# Nanobody design against a Sulfurovum leucine-rich repeat protein

The target was a leucine-rich repeat-containing protein from Sulfurovum, possibly a single domain of it. The site lay at its C-terminal end, where loops flank a short helix and lead into a short strand.

Target sequence: MHKQALEKIALCKKKKLTYLDLSGLGLTEVPSELAALIWLETLSLSDNHISDITPLSSLKKLHKLSLSHNRISDLSPLSSHAKMKFLFIQENHITNITPLHHLTALKKVVAHNNHIQDVTSLTSQQNLVYLDLKDNPIQDVNILNTFSNLLVIKI

Starting nanobody: QVKLQESGGGLVQPGGSLRLSCASSVPVSSINIMGWYRQAPGKQRELVAGINRSGGTGYADSVKGRFTISRDDAKNTVFLQMNSLTTEDTAVYYCNALLLGGRSALDYWGQGTQVTVSS

Predicted structure:
Amino acid sequence: MHKQALEKIALCKKKKLTYLDLSGLGLTEVPSELAALIWLETLSLSDNHISDITPLSSLKKLHKLSLSHNRISDLSPLSSHAKMKFLFIQENHITNITPLHHLTALKKVVAHNNHIQDVTSLTSQQNLVYLDLKDNPIQDVNILNTFSNLLVIKI
Amino acid sequence: QVKLQESGGGLVQPGGSLRLSCASSVPVSSINIMGWYRQAPGKQRELVAGINRSGGTGYADSVKGRFTISRDDAKNTVFLQMNSLTTEDTAVYYCNALLLGGRSALDYWGQGTQVTVSS
Repeated sequence: MHKQALEKIALCKKKKLTYLDLSGLGLTEVPSELAALIWLETLSLSDNHISDITPLSSLKKLHKLSLSHNRISDLSPLSSHAKMKFLFIQENHITNITPLHHLTALKKVVAHNNHIQDVTSLTSQQNLVYLDLKDNPIQDVNILNTFSNLLVIKI
Repeated sequence: QVKLQESGGGLVQPGGSLRLSCASSVPVSSINIMGWYRQAPGKQRELVAGINRSGGTGYADSVKGRFTISRDDAKNTVFLQMNSLTTEDTAVYYCNALLLGGRSALDYWGQGTQVTVSS
């Protein structure tokens, strides 16, 4: 599984591919080699056993990122990913989404099945169209009524 | 309880047009988001177009430029104008109304209307 991930990373690096799929490989860690792929635009790490996403902090060109079905609780490595448009973080252990505050290009966020209570940091997401917060202990969603582009909400 | 009644579906040739209507039992101005979804045989239901209470609209990429969602508050009705239809648009089209309150969102669905694009 880790060896398969390294082979995919090496091919991505050799060919300068903008898309990389490392989903379903039984990963317990993000391979550190991934941090060098700074041109990546689309990355999937879904369906692994990852908790530490620190290696992703250098991947500032990401438009689309899937982290679904992992063990992630800390999103701080994503706090400066200003080009992010599509983020899939469902089925993790997330409580704090304040790292998403500055990601004003976000159009779709799927975050169901976490432990999110406070969504006030989402007020800066004026481009947001699709928001899935189902199966979270959300305290108040009325702040979302002011978003001019929001068209799908699940809570 | 919100009740939604779709109409305007039917059989049309490729390149043709249809206008779907969704009548609401409550003022559409009181509904946070209304939308049209579709489900083709063997596929999952997908968003086609939506309109929020502020008048903001959005479209699936596959229909952008061909479909227009609009709202008539006086008639309590939401419309979907569907132009330049292709066989890929064949599906059951569902109207949806979403109401937000405090800690919850309530979805209401119509029964659907069939759109068939066939030569």

Numbering runs sequentially along each chain, with no antibody scheme. All structures and changes in binding described here were predicted, not measured. Every mutation was made in the nanobody, on the best design so far. The starting design had no reliable pose on the target.

## 1. Leu98→Met and Arg103→Tyr

Basically, Leu98→Met with Arg103→Tyr pushed predicted binding downward. These CDR3 mutations made one hydrophobic side chain more flexible and replaced a positive charge with a ring. Neither version docked convincingly, so no contacts explained the drop, and both mutations were discarded.

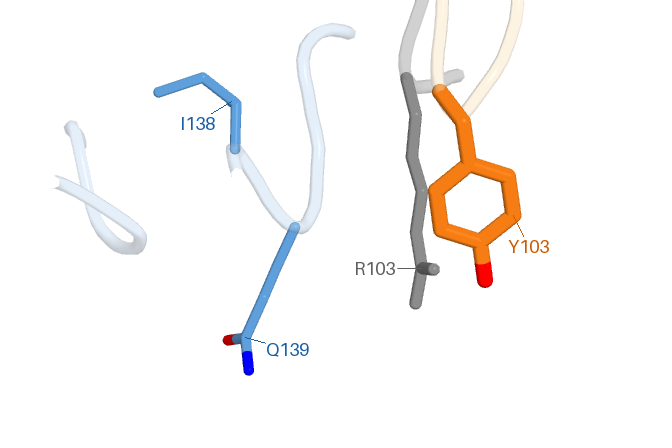
Arg103→Tyr near target Ile138 and Gln139, with the old side chain in gray, the new one in orange and target residues in blue. Only one of the repeated predictions is pictured each time, with dashes for its possible hydrogen bonds; the text goes by what most predictions agree on, which may be fewer bonds.

## 2. Asn32→Leu, Gly50→Glu and Leu98→Phe

Against the target, the variant with Asn32→Leu, Gly50→Glu and Leu98→Phe performed worse in prediction than the starting design. CDR1 lost a polar amide, CDR2 gained an acid and CDR3 gained a ring. With the pose still uncertain, none could be singled out, and none was kept.

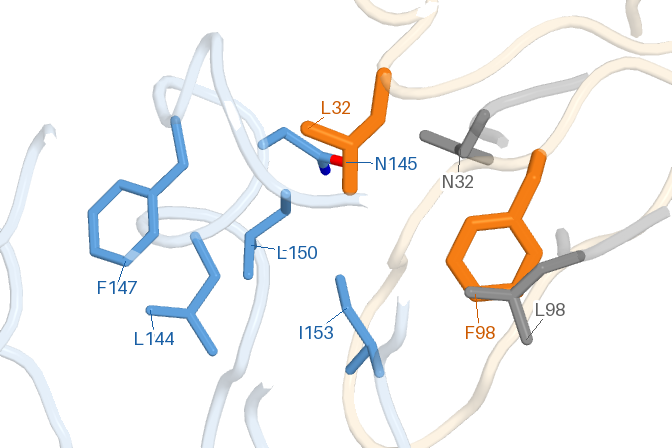
Asn32→Leu and Leu98→Phe with target Leu144, Asn145, Phe147, Leu150 and Ile153.

## 3. Leu100→Lys

For the Leu100→Lys variant, the interface was predicted to bind worse. A hydrophobic CDR3 side chain became a charged one, which is generally costly to bury, but there was no dependable pose to check this against. Leucine stayed.

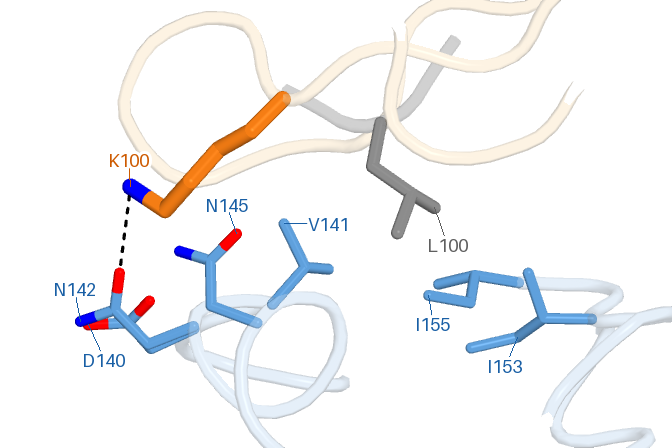
Leu100→Lys with target Asp140, Val141, Asn145 and Ile153.

## 4. Ser104→Asp

Ser104→Asp pushed predicted binding downward. It added a negative charge to CDR3 without settling the nanobody on the target, so the cause was unclear. Serine was retained.

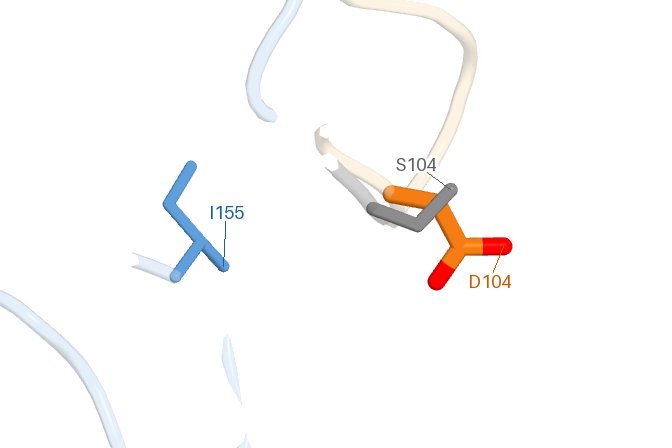
Ser104→Asp beside target Ile155.

## 5. Gly50→Asp

The Gly50→Asp variant was computed to perform worse than the starting design. As in round 2, an acid replaced glycine at the base of CDR2, and again no trustworthy pose emerged to explain the result. The mutation was dropped.

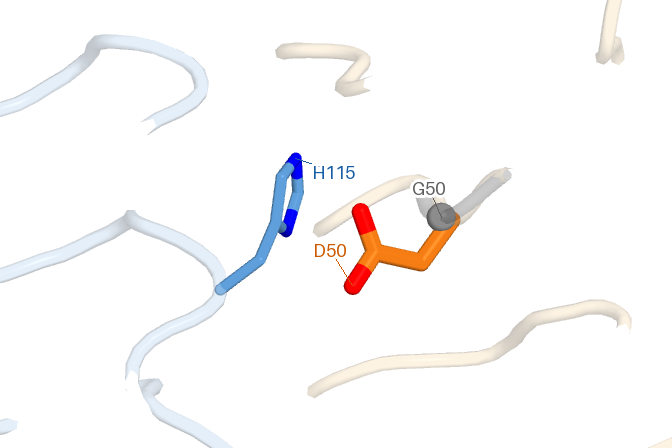
Gly50→Asp near target His115, with the old binder laid onto the new pose.

## 6. Ser54→Leu

With Ser54→Leu, the modelled interface bound better. The nanobody now took up a credible pose, in which the new CDR2 leucine rested against target Ser148. Its larger nonpolar surface probably helped seat the loop in a way that serine could not. This became the best design so far.

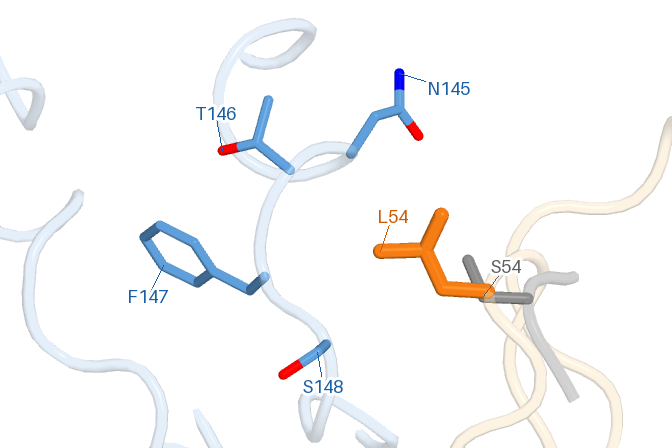
Ser54→Leu with target Asn145, Thr146, Phe147 and Ser148.

## 7. Leu100→Tyr

Basically, Leu100→Tyr sent predicted binding downward. The CDR3 leucine had packed against target Leu144 and Ile153, whereas tyrosine left the pose uncertain. A rigid ring with a polar tip may have fitted poorly between these aliphatic side chains. Leucine was kept.

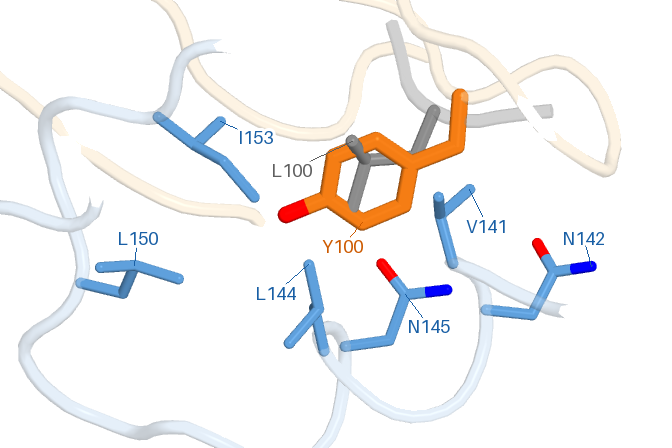
Leu100→Tyr with target Leu144, Asn145, Leu150 and Ile153.

## 8. Ile51→Val and Asn52→Phe

The variant with Ile51→Val and Asn52→Phe performed far worse in prediction than the best design so far. In CDR2, Ile51 had only grazed target Leu151, while Asn52 had packed against it and hydrogen-bonded to the target backbone at Ser148 and Leu150. The variant had no reliable pose. Phenylalanine cannot make those bonds, so it was the likelier cause, though the pairing left this unproven. Both mutations were discarded.

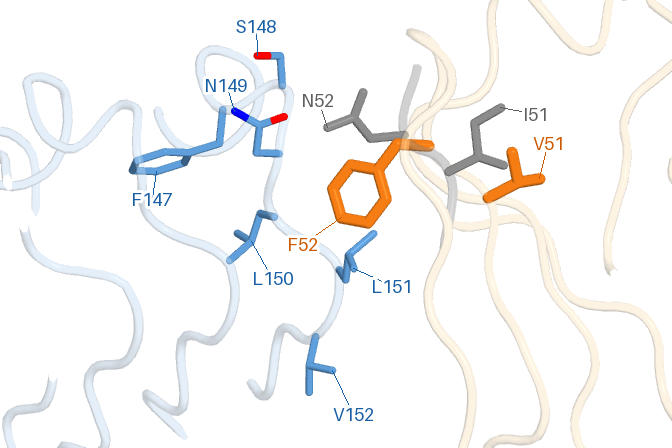
Ile51→Val and Asn52→Phe with the target stretch from Phe147 to Val152.

## 9. Gly102→Arg

For the Gly102→Arg variant, the interface was predicted to bind better, and the mutation was carried forward. Both residues made the same backbone-to-backbone hydrogen bond with target Val141, so no new contact explained the gain. Replacing glycine may have stiffened CDR3 around that bond.

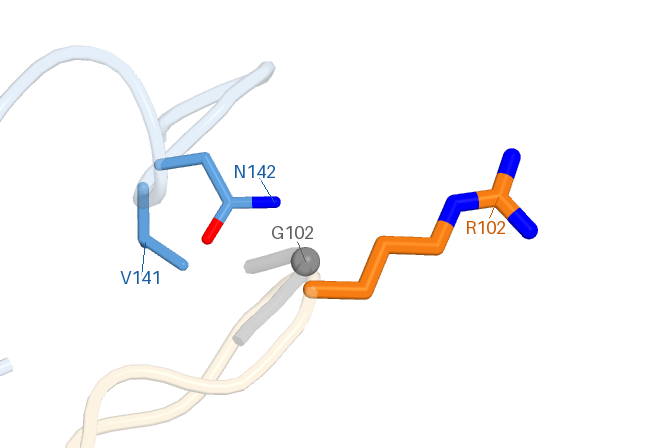
Gly102→Arg beside target Val141 and Asn142.

## 10. Gly56→Arg and Gly58→Val

Together, Gly56→Arg and Gly58→Val pushed predicted binding sharply downward. Both CDR2 glycines had lightly touched target Leu151, and Gly56 also Ser148. With side chains added, the nanobody no longer docked convincingly. Crowding or a distorted loop at either position could have been responsible, and both glycines stayed.

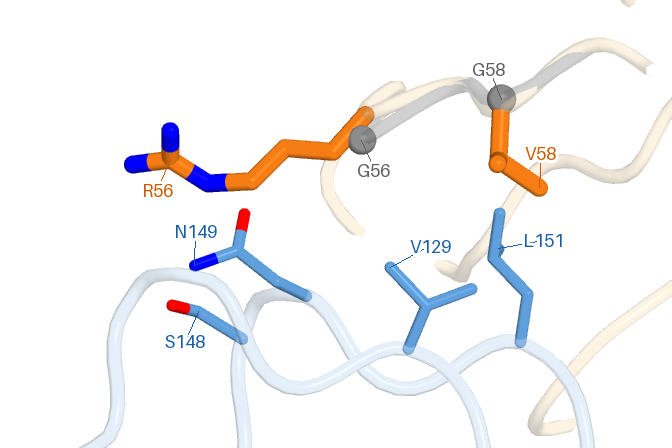
Gly56→Arg and Gly58→Val near target Ser148, Asn149 and Leu151, with the variant laid onto the earlier design's pose.

## 11. Leu100→Tyr

Against the target, the Leu100→Tyr variant, now carrying Arg102, was computed to perform far worse than the best design so far. Leucine had packed against target Ile153, and tyrosine again left no dependable pose. The fit seemed no better on this background, and the mutation was dropped.

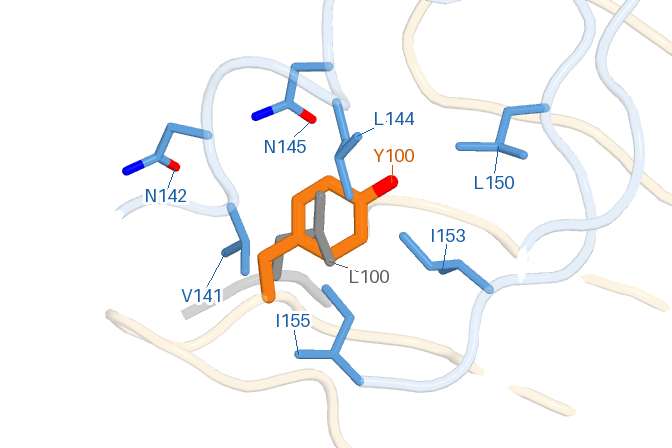
Leu100→Tyr with target Val141, Leu144, Ile153 and Ile155.

## 12. Ile51→Leu, Arg53→Lys and Ser104→Glu

With Ile51→Leu, Arg53→Lys and Ser104→Glu, the modelled interface bound better, and all three were carried forward. In CDR2, position 51 still brushed target Leu151, and position 53 lost its faint contact with target Asn145. In CDR3, glutamate skimmed target Val141 and Ile155 as serine had. These marginal contacts neither explained the gain nor showed which mutation produced it.

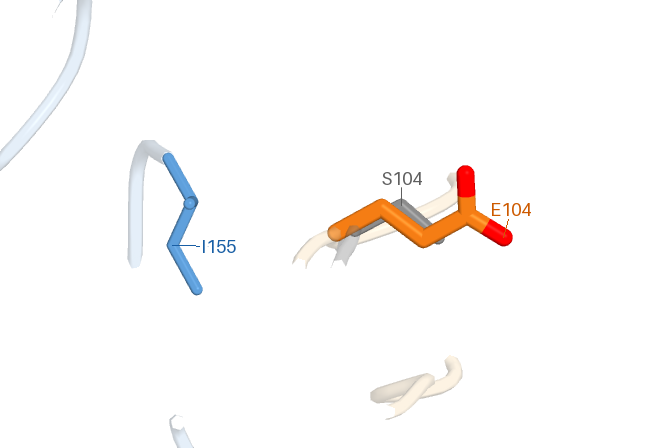
Ser104→Glu beside target Ile155.

## 13. Leu99→Ile and Glu104→Ser

Basically, Leu99→Ile with Glu104→Ser pushed predicted binding upward, and both were kept. Position 99 had no stable target contact in either form, and the restored serine stayed in light contact with target Val141 and Ile155. The β-branched isoleucine may have shaped CDR3, or losing an acid beside hydrophobic residues may have helped, but the two effects could not be separated.

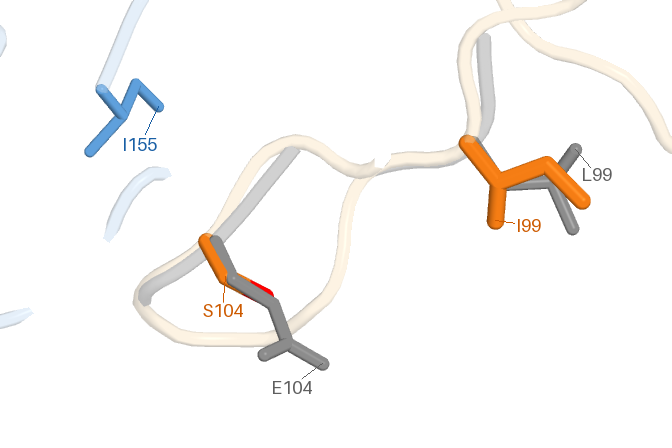
Leu99→Ile and Glu104→Ser with target Ile155.

## 14. Thr57→Ile

The Thr57→Ile variant performed better in prediction than the best design so far and replaced it. Like threonine, the CDR2 isoleucine only grazed target Leu151, but contacts shifted elsewhere. Binder Ile33 gained packing against target Leu150. Binder Asn52 moved a hydrogen bond from the backbone of target Ser148 to that of Phe147, and packed against Ser148 instead of Leu151. The benefit was probably indirect, through a small reseating of the nanobody.

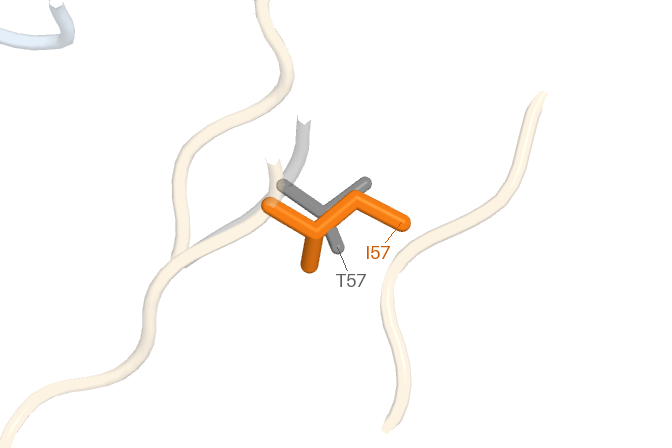
Thr57→Ile, with no target residue close enough to be drawn.

## 15. Leu51→Ile and Asp107→Tyr

For the variant with Leu51→Ile and Asp107→Tyr, the interface was predicted to bind worse. Position 51 still brushed target Leu151. In CDR3, Asp107 had made no lasting contact, whereas tyrosine packed against target Ile153 and hydrogen-bonded to its backbone. However, the round 14 shifts at binder Ile33 and Asn52 were reversed, which may have outweighed the new contacts. Either mutation could have caused this, and neither was kept.

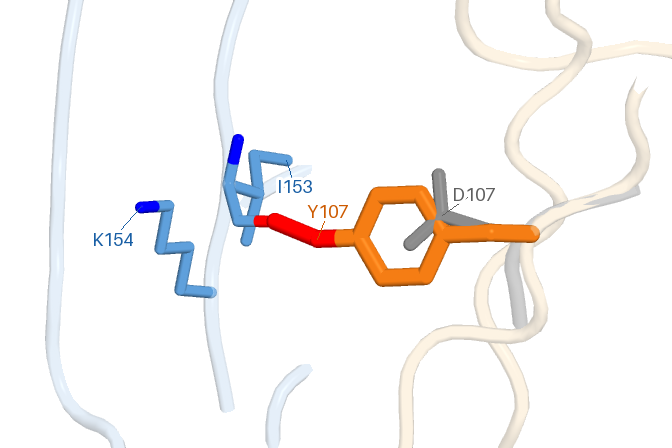
Asp107→Tyr with target Ile153 and Lys154.

## 16. Leu100→Tyr

On this background, Leu100→Tyr drove predicted binding steeply downward. Leucine had packed against target Leu144, Asn145 and Ile153, and tyrosine held a pose but lost Ile153. Binder Ile33 lost Ile153 too, while binder Asn52 stopped packing against target Ser148 and moved its hydrogen bond from Phe147 back to Ser148. The ring apparently disturbed the fit well beyond its own position, so leucine stayed.

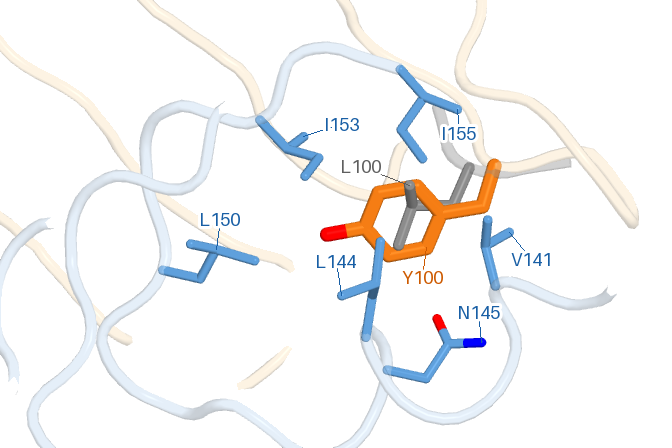
Leu100→Tyr with target Leu144, Asn145, Leu150 and Ile153.

## 17. Asn52→Phe

Against the target, the Asn52→Phe variant was computed to perform far worse than the best design so far. Asparagine had hydrogen-bonded to the target backbone at Phe147 and Leu150 and packed against Ser148. Phenylalanine alone was enough to leave no credible pose, supporting the reading of round 8 that exposed backbone here wanted a small polar partner. Asparagine was retained.

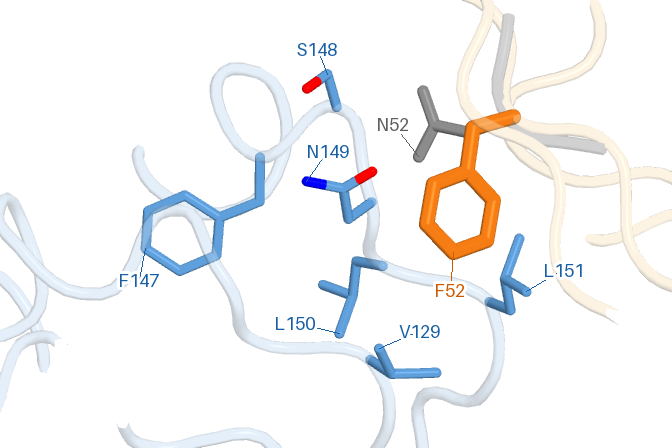
Asn52→Phe with target Phe147 to Leu151, with the variant laid onto the earlier design's pose.

## The final design

The best design overall came from round 14 and carried Ile51→Leu, Arg53→Lys, Ser54→Leu, Thr57→Ile, Leu99→Ile and Gly102→Arg. It was predicted to bind far better than the start, with a confidently modelled interface.

Final nanobody: QVKLQESGGGLVQPGGSLRLSCASSVPVSSINIMGWYRQAPGKQRELVAGLNKLGGIGYADSVKGRFTISRDDAKNTVFLQMNSLTTEDTAVYYCNALILGRRSALDYWGQGTQVTVSS

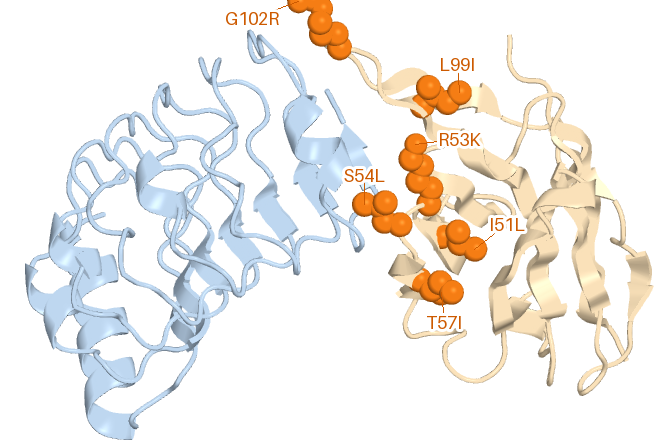
The whole final complex, with the target in pale blue, the binder in pale orange and side chains that differ from the start as orange spheres.

## What this target wants from a binder

The predictions favored compact nonpolar side chains over the target's hydrophobic patch. Binder Ile33, Leu98, Leu100 and Ala105 converged on target Ile153, with Ile33 also covering Leu150 and Leu151, Leu100 reaching Leu144 and Asn145, and Ala105 meeting Ile155. Nearby, leucine was preferred to serine at binder position 54, against target Thr146 and Ser148.

They also favored partners for the target's exposed backbone. The small amide of binder Asn52 bonded to Phe147 and Leu150, while the main chains of binder Gly56 and Arg102 paired with Ser148 and Val141, respectively. Binder Asn32 hydrogen-bonded to target Asn145 and binder Arg103 lay against target Gln139, although neither was tested alone. Ile57 and Arg102 each improved predicted binding without a new contact of their own, suggesting that loop shape mattered too.

The predictions argued most strongly against phenylalanine at binder position 52, tyrosine at 100, and larger residues at 56 and 58 together. Lysine at 100 and aspartate at 50 or 104 were also disfavored, though only before a pose was established. Added contacts did not guarantee better predicted binding when existing ones shifted.